Student: What stands out at this site on the phosphocarrier protein HPr from Eubacteriales?

Tutor: A phenylalanine on one of its helices, surrounded by side chains of the nanobody that serves as our binder. The binding effects we discuss come from structure-based prediction rather than measurement.

Student: The target sequence is MKEFTYQIREQNGIHARPAAQLVKEAQKFSSDLTVEKDGRSANLKKLFALMALNVRCGDKVVLSVSGPDEQNAMQSLKTFFQEYL
The starting nanobody is EVQLQASGGGFVQPGGSLRLSCAASGATISNYHTGWFRQAPGKEREFVSAIVTSGREIHYYADSVKGRFTISRDNSKNTVYLQMNSLRAEDTATYYCAWDDNANPYSEYTYWGQGTQVTVSS

Modelled complex:
């Protein structure tokens, strides 16, 4: 299991475009990938669940990855968040 | 068993309008996140629009449809709608409605309706 905490810099937060791209990226991996905000969690492979977190600019989120490809999955998530969010 | 019936597709000229409907049985729409995806031949399925609930309704749209498409729902009819205006050839696709259980953020079950074809052509 790996964890990564990140503060969102994107002005519009995790809005529809980056949410769809993030979910598509997450679906490439066999590991369980979750995002948590304020005690609420969402499966990163489920677009509607991610959108329901309503992640905004300035929010802190915790990414959690656990599974057979967790190292590659976490690296991919870190890159995505740092480049687009 | 949750069953979704999508309807309202058809042939329309560029600039025209269509209204898609997705009626559900076996579940109450207000307990679900609901939305629309579309898939053109040879392309991956892509997100179009959603109504999600997190204490209140939040409406989402893909950038390509903002300002032209409006998602809505009627809880008394257990139906979600997609009003599509100013249609373009690039909107041609099979449109699918999808529902996710909002009571379990780790749910792996997404319910899909049968597609309804939208064709925008001169």
Numbering each chain sequentially, where does that ring sit?

Tutor: Target F48 lies among binder H33, F37, F47, A50, V52, A98 and D100. Nearby, binder D100 forms a salt bridge with target K46.

Student: What does E108S do in the binder's CDR3?

Tutor: Predicted affinity is essentially unchanged. The glutamate only grazes target K46, and serine merely brushes target N43 and K46, so little seems gained or lost. The starting design remains the parent sequence, the best so far, on which each mutant is built.

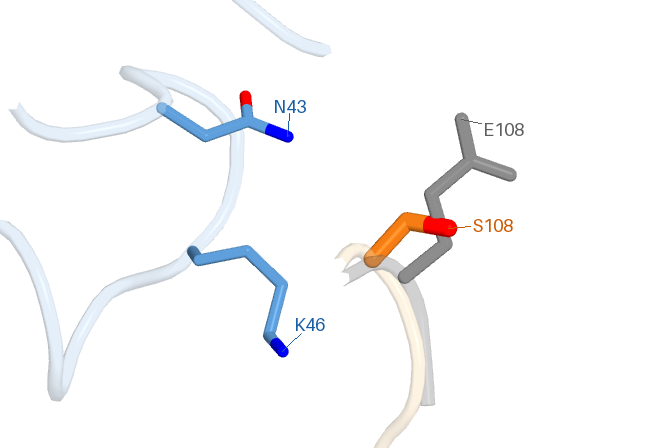
E108S near target N43 and K46, with the old side chain gray, the new one orange and target residues blue. In every panel, a dashed line is a polar contact in that particular model; some don't hold up in repeat predictions, and the text doesn't count them.

Student: What about A98M, D100E, Y106F and S107T, all in CDR3?

Tutor: They are expected to make little difference and are not kept. Methionine touches target F48 as alanine does. The longer E100 trades the salt bridge to target K46 for hydrogen bonds with the backbone of target L47, F48 and A49, while positions 106 and 107 lose their faint contacts. Gains and losses may cancel.

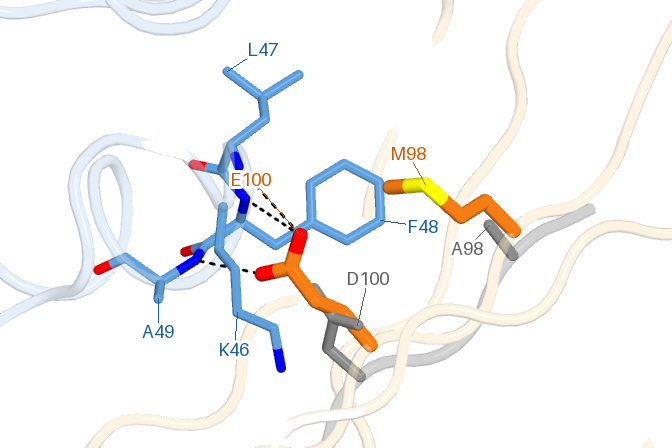
D100E and A98M beside target K46, L47, F48 and A49.

Student: And G35W, A50V, P105I and Y106V?

Tutor: That set is expected to hurt badly, and no reliable complex emerges. Binder G35 in CDR1 and A50 in CDR2 both border target F48, so larger side chains might crowd the ring. The two CDR3 edits could equally be responsible.

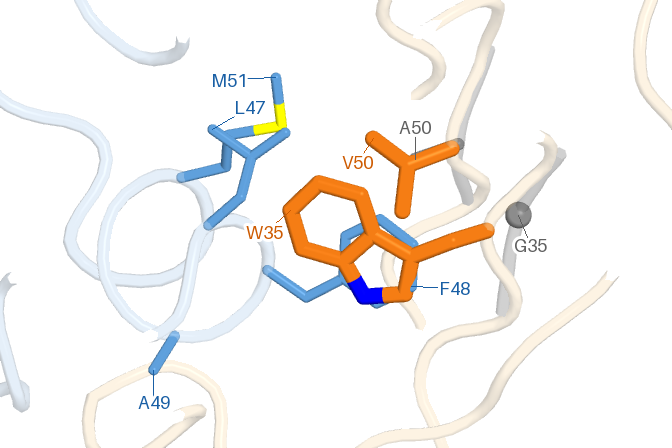
G35W and A50V overlaid on the parent's pose, near target L47, F48, A49 and M51.

Student: How do N31D, N104Y, Y106L and T110I fare?

Tutor: Predicted affinity is higher, and this becomes the parent sequence. In CDR3, Y104 gains a backbone hydrogen bond to target K46. Where tyrosine only skims the target's strands, L106 nestles against target S41 and A42 and bonds to target N43 through backbone. I110 gives up threonine's hydrogen bond to target K46, D31 in CDR1 makes no lasting contact, and binder E108 now pairs with target K45. The loop appears better seated, though no single edit can take the credit.

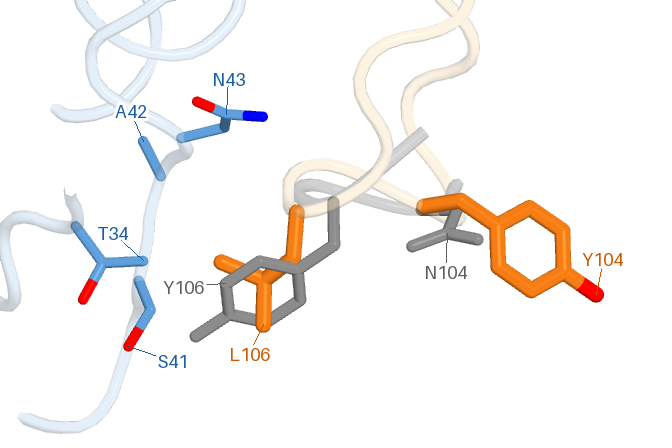
Y106L and N104Y with target T34, S41, A42 and N43.

Student: What happens with H33M, S54L, A98L and P105I?

Tutor: Predicted affinity is far lower, with no trustworthy pose. In the parent, binder H33 and A98 flank target F48, S54 hydrogen-bonds to the backbone of target A52, and P105 meets target N43 backbone to backbone. Any of those fits could be disturbed.

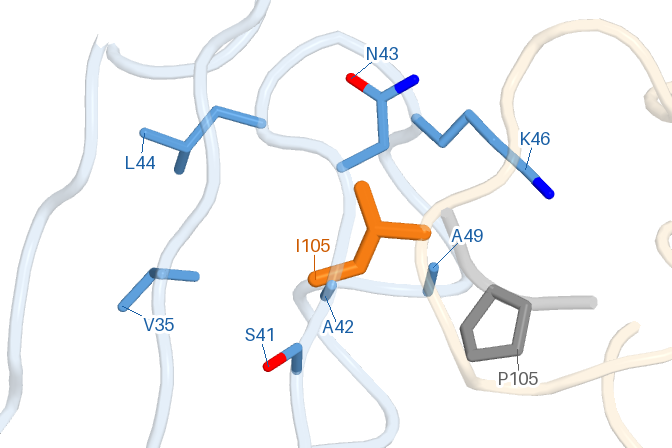
P105I overlaid on the parent's pose, near target S41, A42, N43 and K46.

Student: Suppose we take P105Y with S107A.

Tutor: The pair is expected to hurt greatly, leaving the binder's placement uncertain. The parent's S107 bonds through backbone to target N43 and K46, and its hydroxyl also reaches that lysine. Alanine lacks the hydroxyl, and replacing proline may loosen the loop, but the effects cannot be separated here.

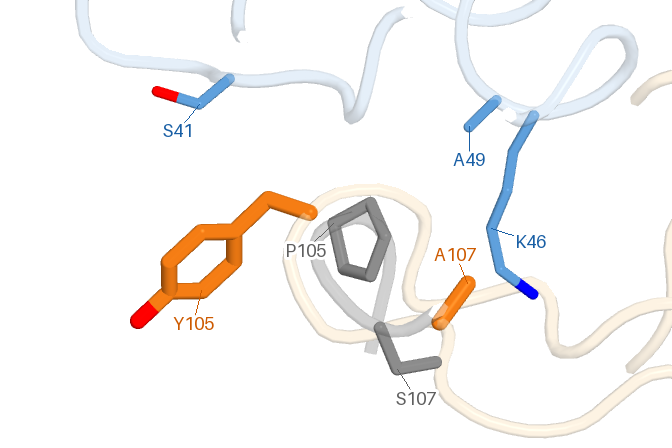
P105Y and S107A near target S41, K46 and A49.

Student: What of A50N, S54F, E108H and Y109E?

Tutor: Predicted affinity drops steeply, and no dependable pose is found. Asparagine would put a polar group against target F48, and phenylalanine cannot make serine's bond to target A52. The CDR3 edits also rearrange charge near target K45 and K46, so the cause stays open.

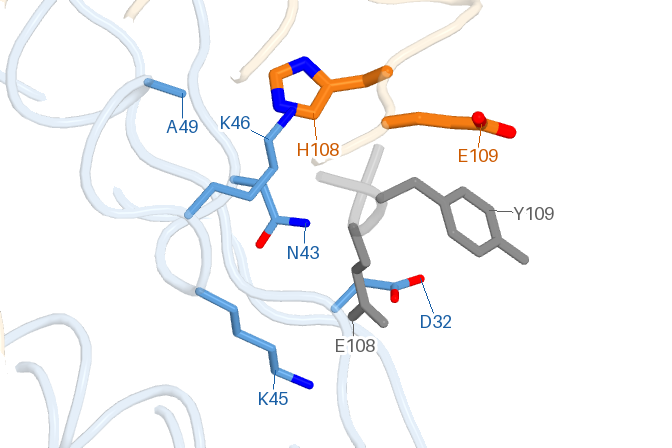
E108H and Y109E overlaid on the parent's pose, near target D32, K45 and K46.

Student: And if L106Y and I110T restore those starting residues?

Tutor: That is expected to hurt severely, and the complex loses definition. Leucine's fit against target S41 and A42 looks the likelier loss, since I110 hardly reaches target K46, but both change together. Evidently D31 and Y104 do not sustain the predicted gain by themselves.

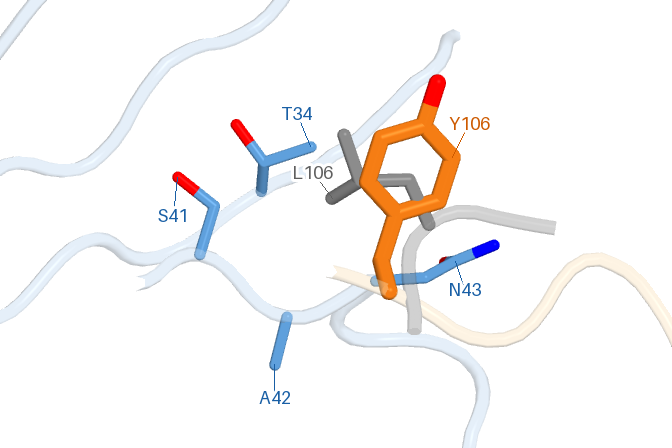
L106Y overlaid on the parent's pose, near target T34, S41, A42 and N43.

Student: What does D100R do alone?

Tutor: It gives a much lower predicted affinity and no convincing pose. The aspartate lies against target F48 and pairs with target K46. Arginine would bring a bulky positive group up to that lysine, so repulsion or crowding is plausible. The earlier glutamate, tolerated within its mutant, keeps the negative charge.

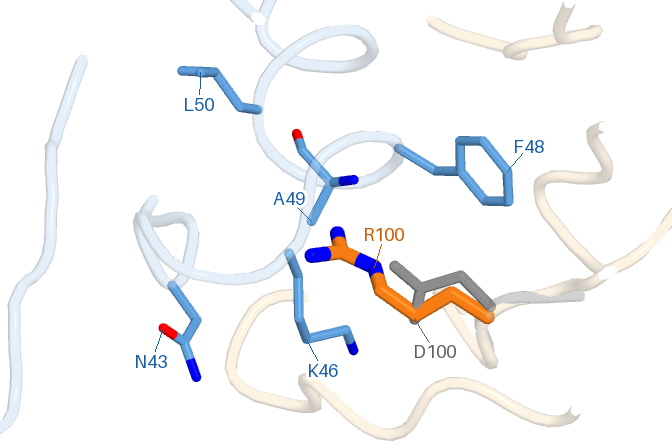
D100R overlaid on the parent's pose, near target K46, F48 and A49.

Student: How about S54R, A98Y, L106W and S107G?

Tutor: Together they are expected to hurt a great deal, with no settled binding position. Bulkier residues arrive where the parent meets target A52, F48 and the S41 strand, while glycine may slacken CDR3 beside target K46. No one edit can be blamed.

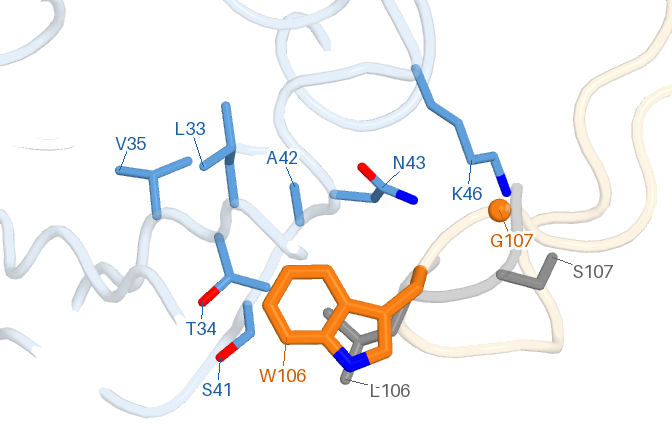
L106W and S107G overlaid on the parent's pose, near target S41, A42, N43 and K46.

Student: What does E108S do in the present parent?

Tutor: Here it is expected to help greatly, and it is carried forward. In this background the glutamate forms a salt bridge with target K45 but also sits near the negative target D32. Serine gives up both and only brushes target N43 and K46. Relieving the repulsion probably outweighs losing the bridge. The starting design shows no such repulsion, which may explain why the same edit is neutral there.

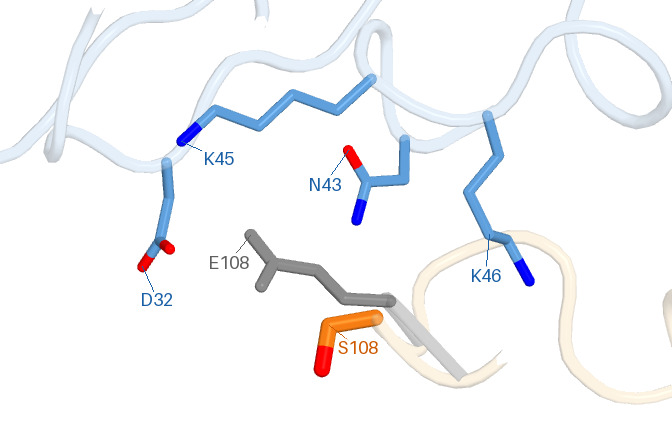
E108S among target D32, N43, K45 and K46.

Student: And S54A, in CDR2?

Tutor: Predicted affinity holds about level, so the parent stays. Alanine loses the hydrogen bond to the backbone of target A52 but still rests against that residue. The hydroxyl therefore seems dispensable, at least when the replacement is small.

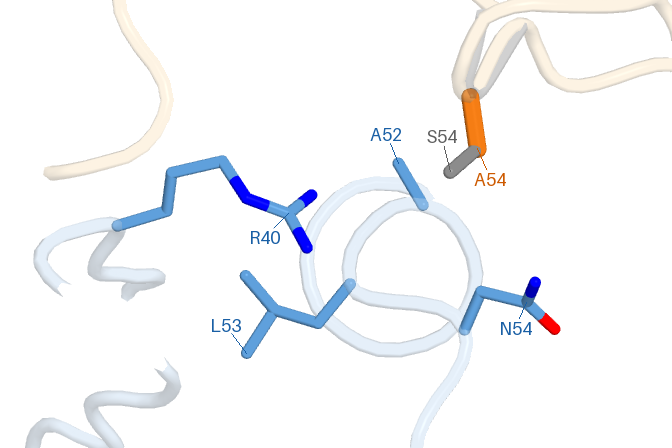
S54A near target R40, A52, L53 and N54.

Student: What comes of T34I with Y109F?

Tutor: Predicted affinity is much lower. Binder position 34, in CDR1, grazes target F48 with either side chain, and F109 loses tyrosine's slight touch on target K46. Such small contact changes do not explain the drop.

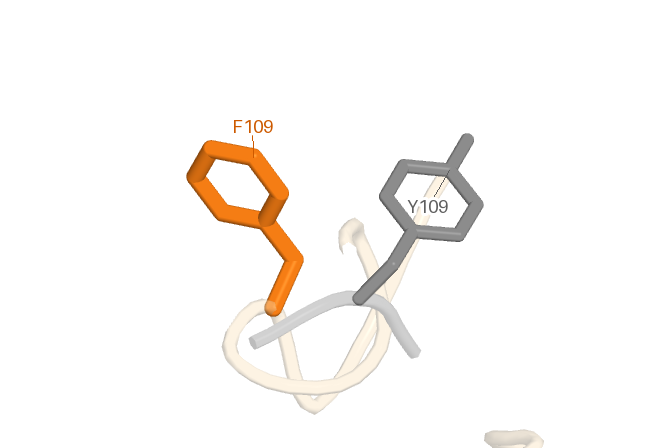
Y109F, with the parent laid onto the new pose and no target residue near enough to draw.

Student: And T34I by itself?

Tutor: It too is expected to hurt badly, so Y109F is not needed for the loss. The faint contact with target F48 persists and offers no explanation. Isoleucine might alter the nanobody's own packing, but that is conjecture.

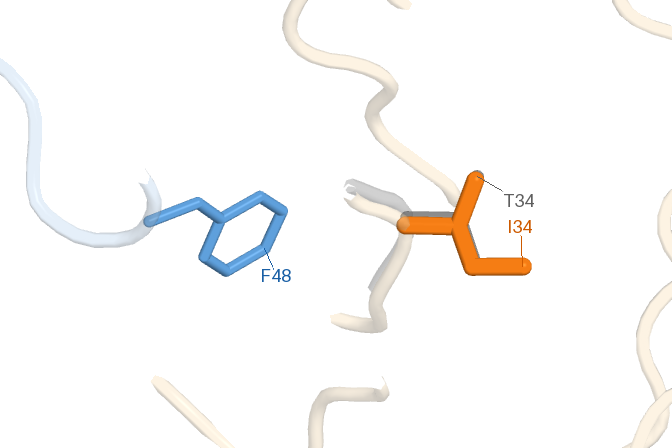
T34I near target F48.

Student: What about N102L, in CDR3?

Tutor: No real change in affinity is predicted, and the edit is not kept. Neither asparagine nor leucine makes lasting contact with the target.

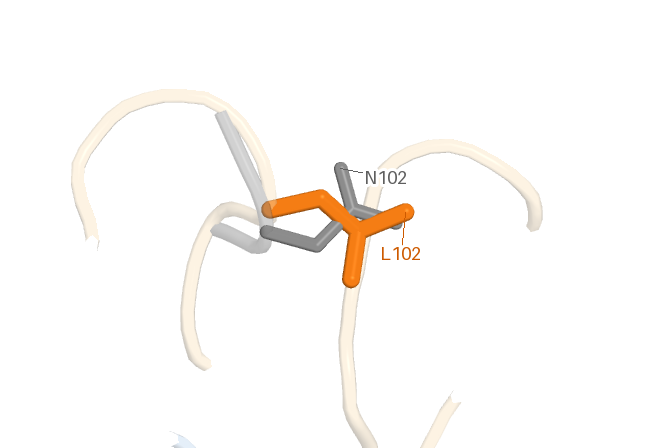
N102L, with no target residue near enough to draw.

Student: How does S107A fare alone?

Tutor: Predicted affinity falls sharply, and the pose becomes unreliable. The edit removes the hydroxyl that bonds to target K46, which might matter in this version of the loop, though there is no dependable structure to confirm it.

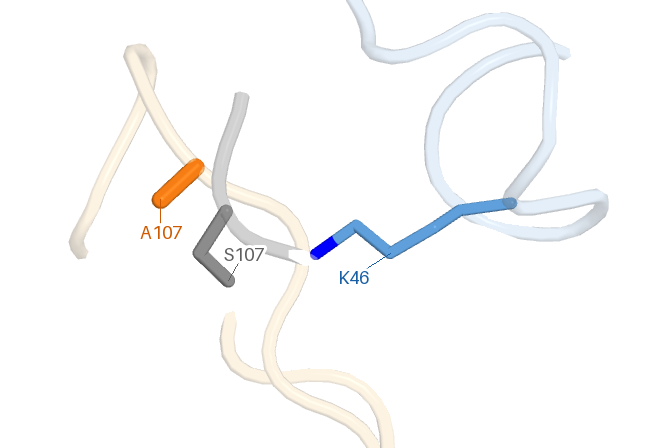
S107A overlaid on the parent's pose, beside target K46.

Student: And N102L together with S107A?

Tutor: The combination is expected to help, and it becomes the parent sequence. A107 keeps the backbone hydrogen bonds to target N43 and K46 without the hydroxyl, and L102 still makes no lasting contact. Elsewhere, binder H33 loses touch with target A52, and binder Y60 loses its hydrogen bond to the backbone of target M51. The contacts do not explain the gain. Leucine may shape the loop so that alanine suits it, and the hydroxyl cannot be essential in every background.

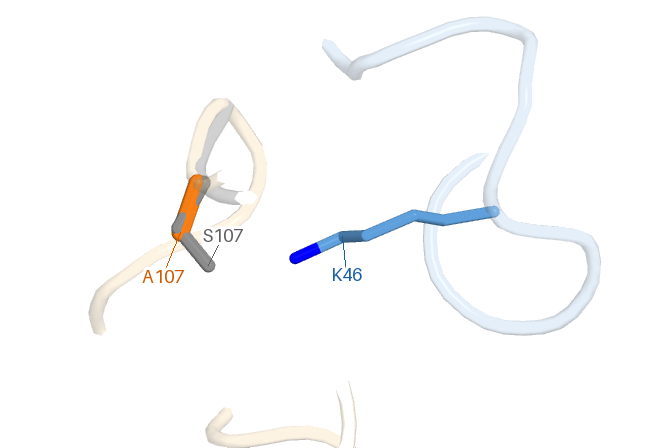
S107A beside target K46.

Student: Which design comes out best overall?

Tutor: That one, carrying N31D, N102L, N104Y, Y106L, S107A, E108S and T110I. Its predicted affinity is far higher than the starting design's, and its modelled interface is confident.

Its sequence is EVQLQASGGGFVQPGGSLRLSCAASGATISDYHTGWFRQAPGKEREFVSAIVTSGREIHYYADSVKGRFTISRDNSKNTVYLQMNSLRAEDTATYYCAWDDLAYPLASYIYWGQGTQVTVSS

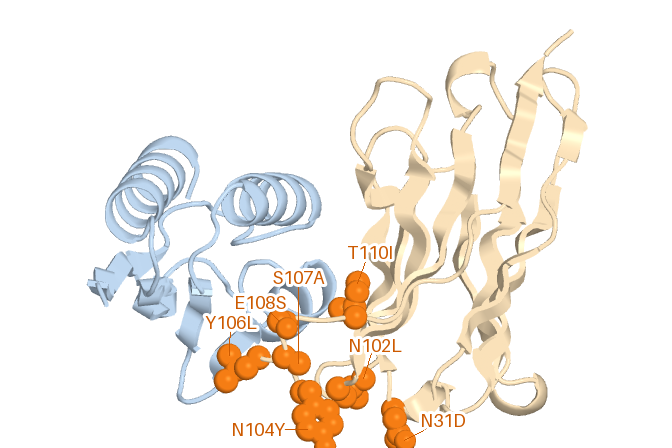
The final complex, with the target pale blue, the binder pale orange and side chains that differ from the start as orange spheres.

Student: So what does this target want from a binder?

Tutor: The predictions favor a snug, largely nonpolar pocket for target F48 and its neighbors L47 and M51, built from aromatic binder H33, F37, F47 and Y60 with smaller A50, V52 and A98. They favor a negative side chain at binder 100, facing target K46. Binder E44 and D63 keep salt bridges to target K24 and R17, though no edit tests them.

In CDR3, they favor backbone hydrogen bonds from Y104, P105 and A107 to target N43 and K46, with L106 against target S41 and A42 and a small neutral residue at 108. Serine or alanine serves at binder 54.

They argue against arginine at binder 100, glutamate at 108 when it approaches target D32, isoleucine at binder 34, and alanine at 107 without leucine at 102. Extra bulk around target F48 and replacing binder P105 also look risky, although that evidence comes only from combined edits, and A98M is tolerated in one mutant.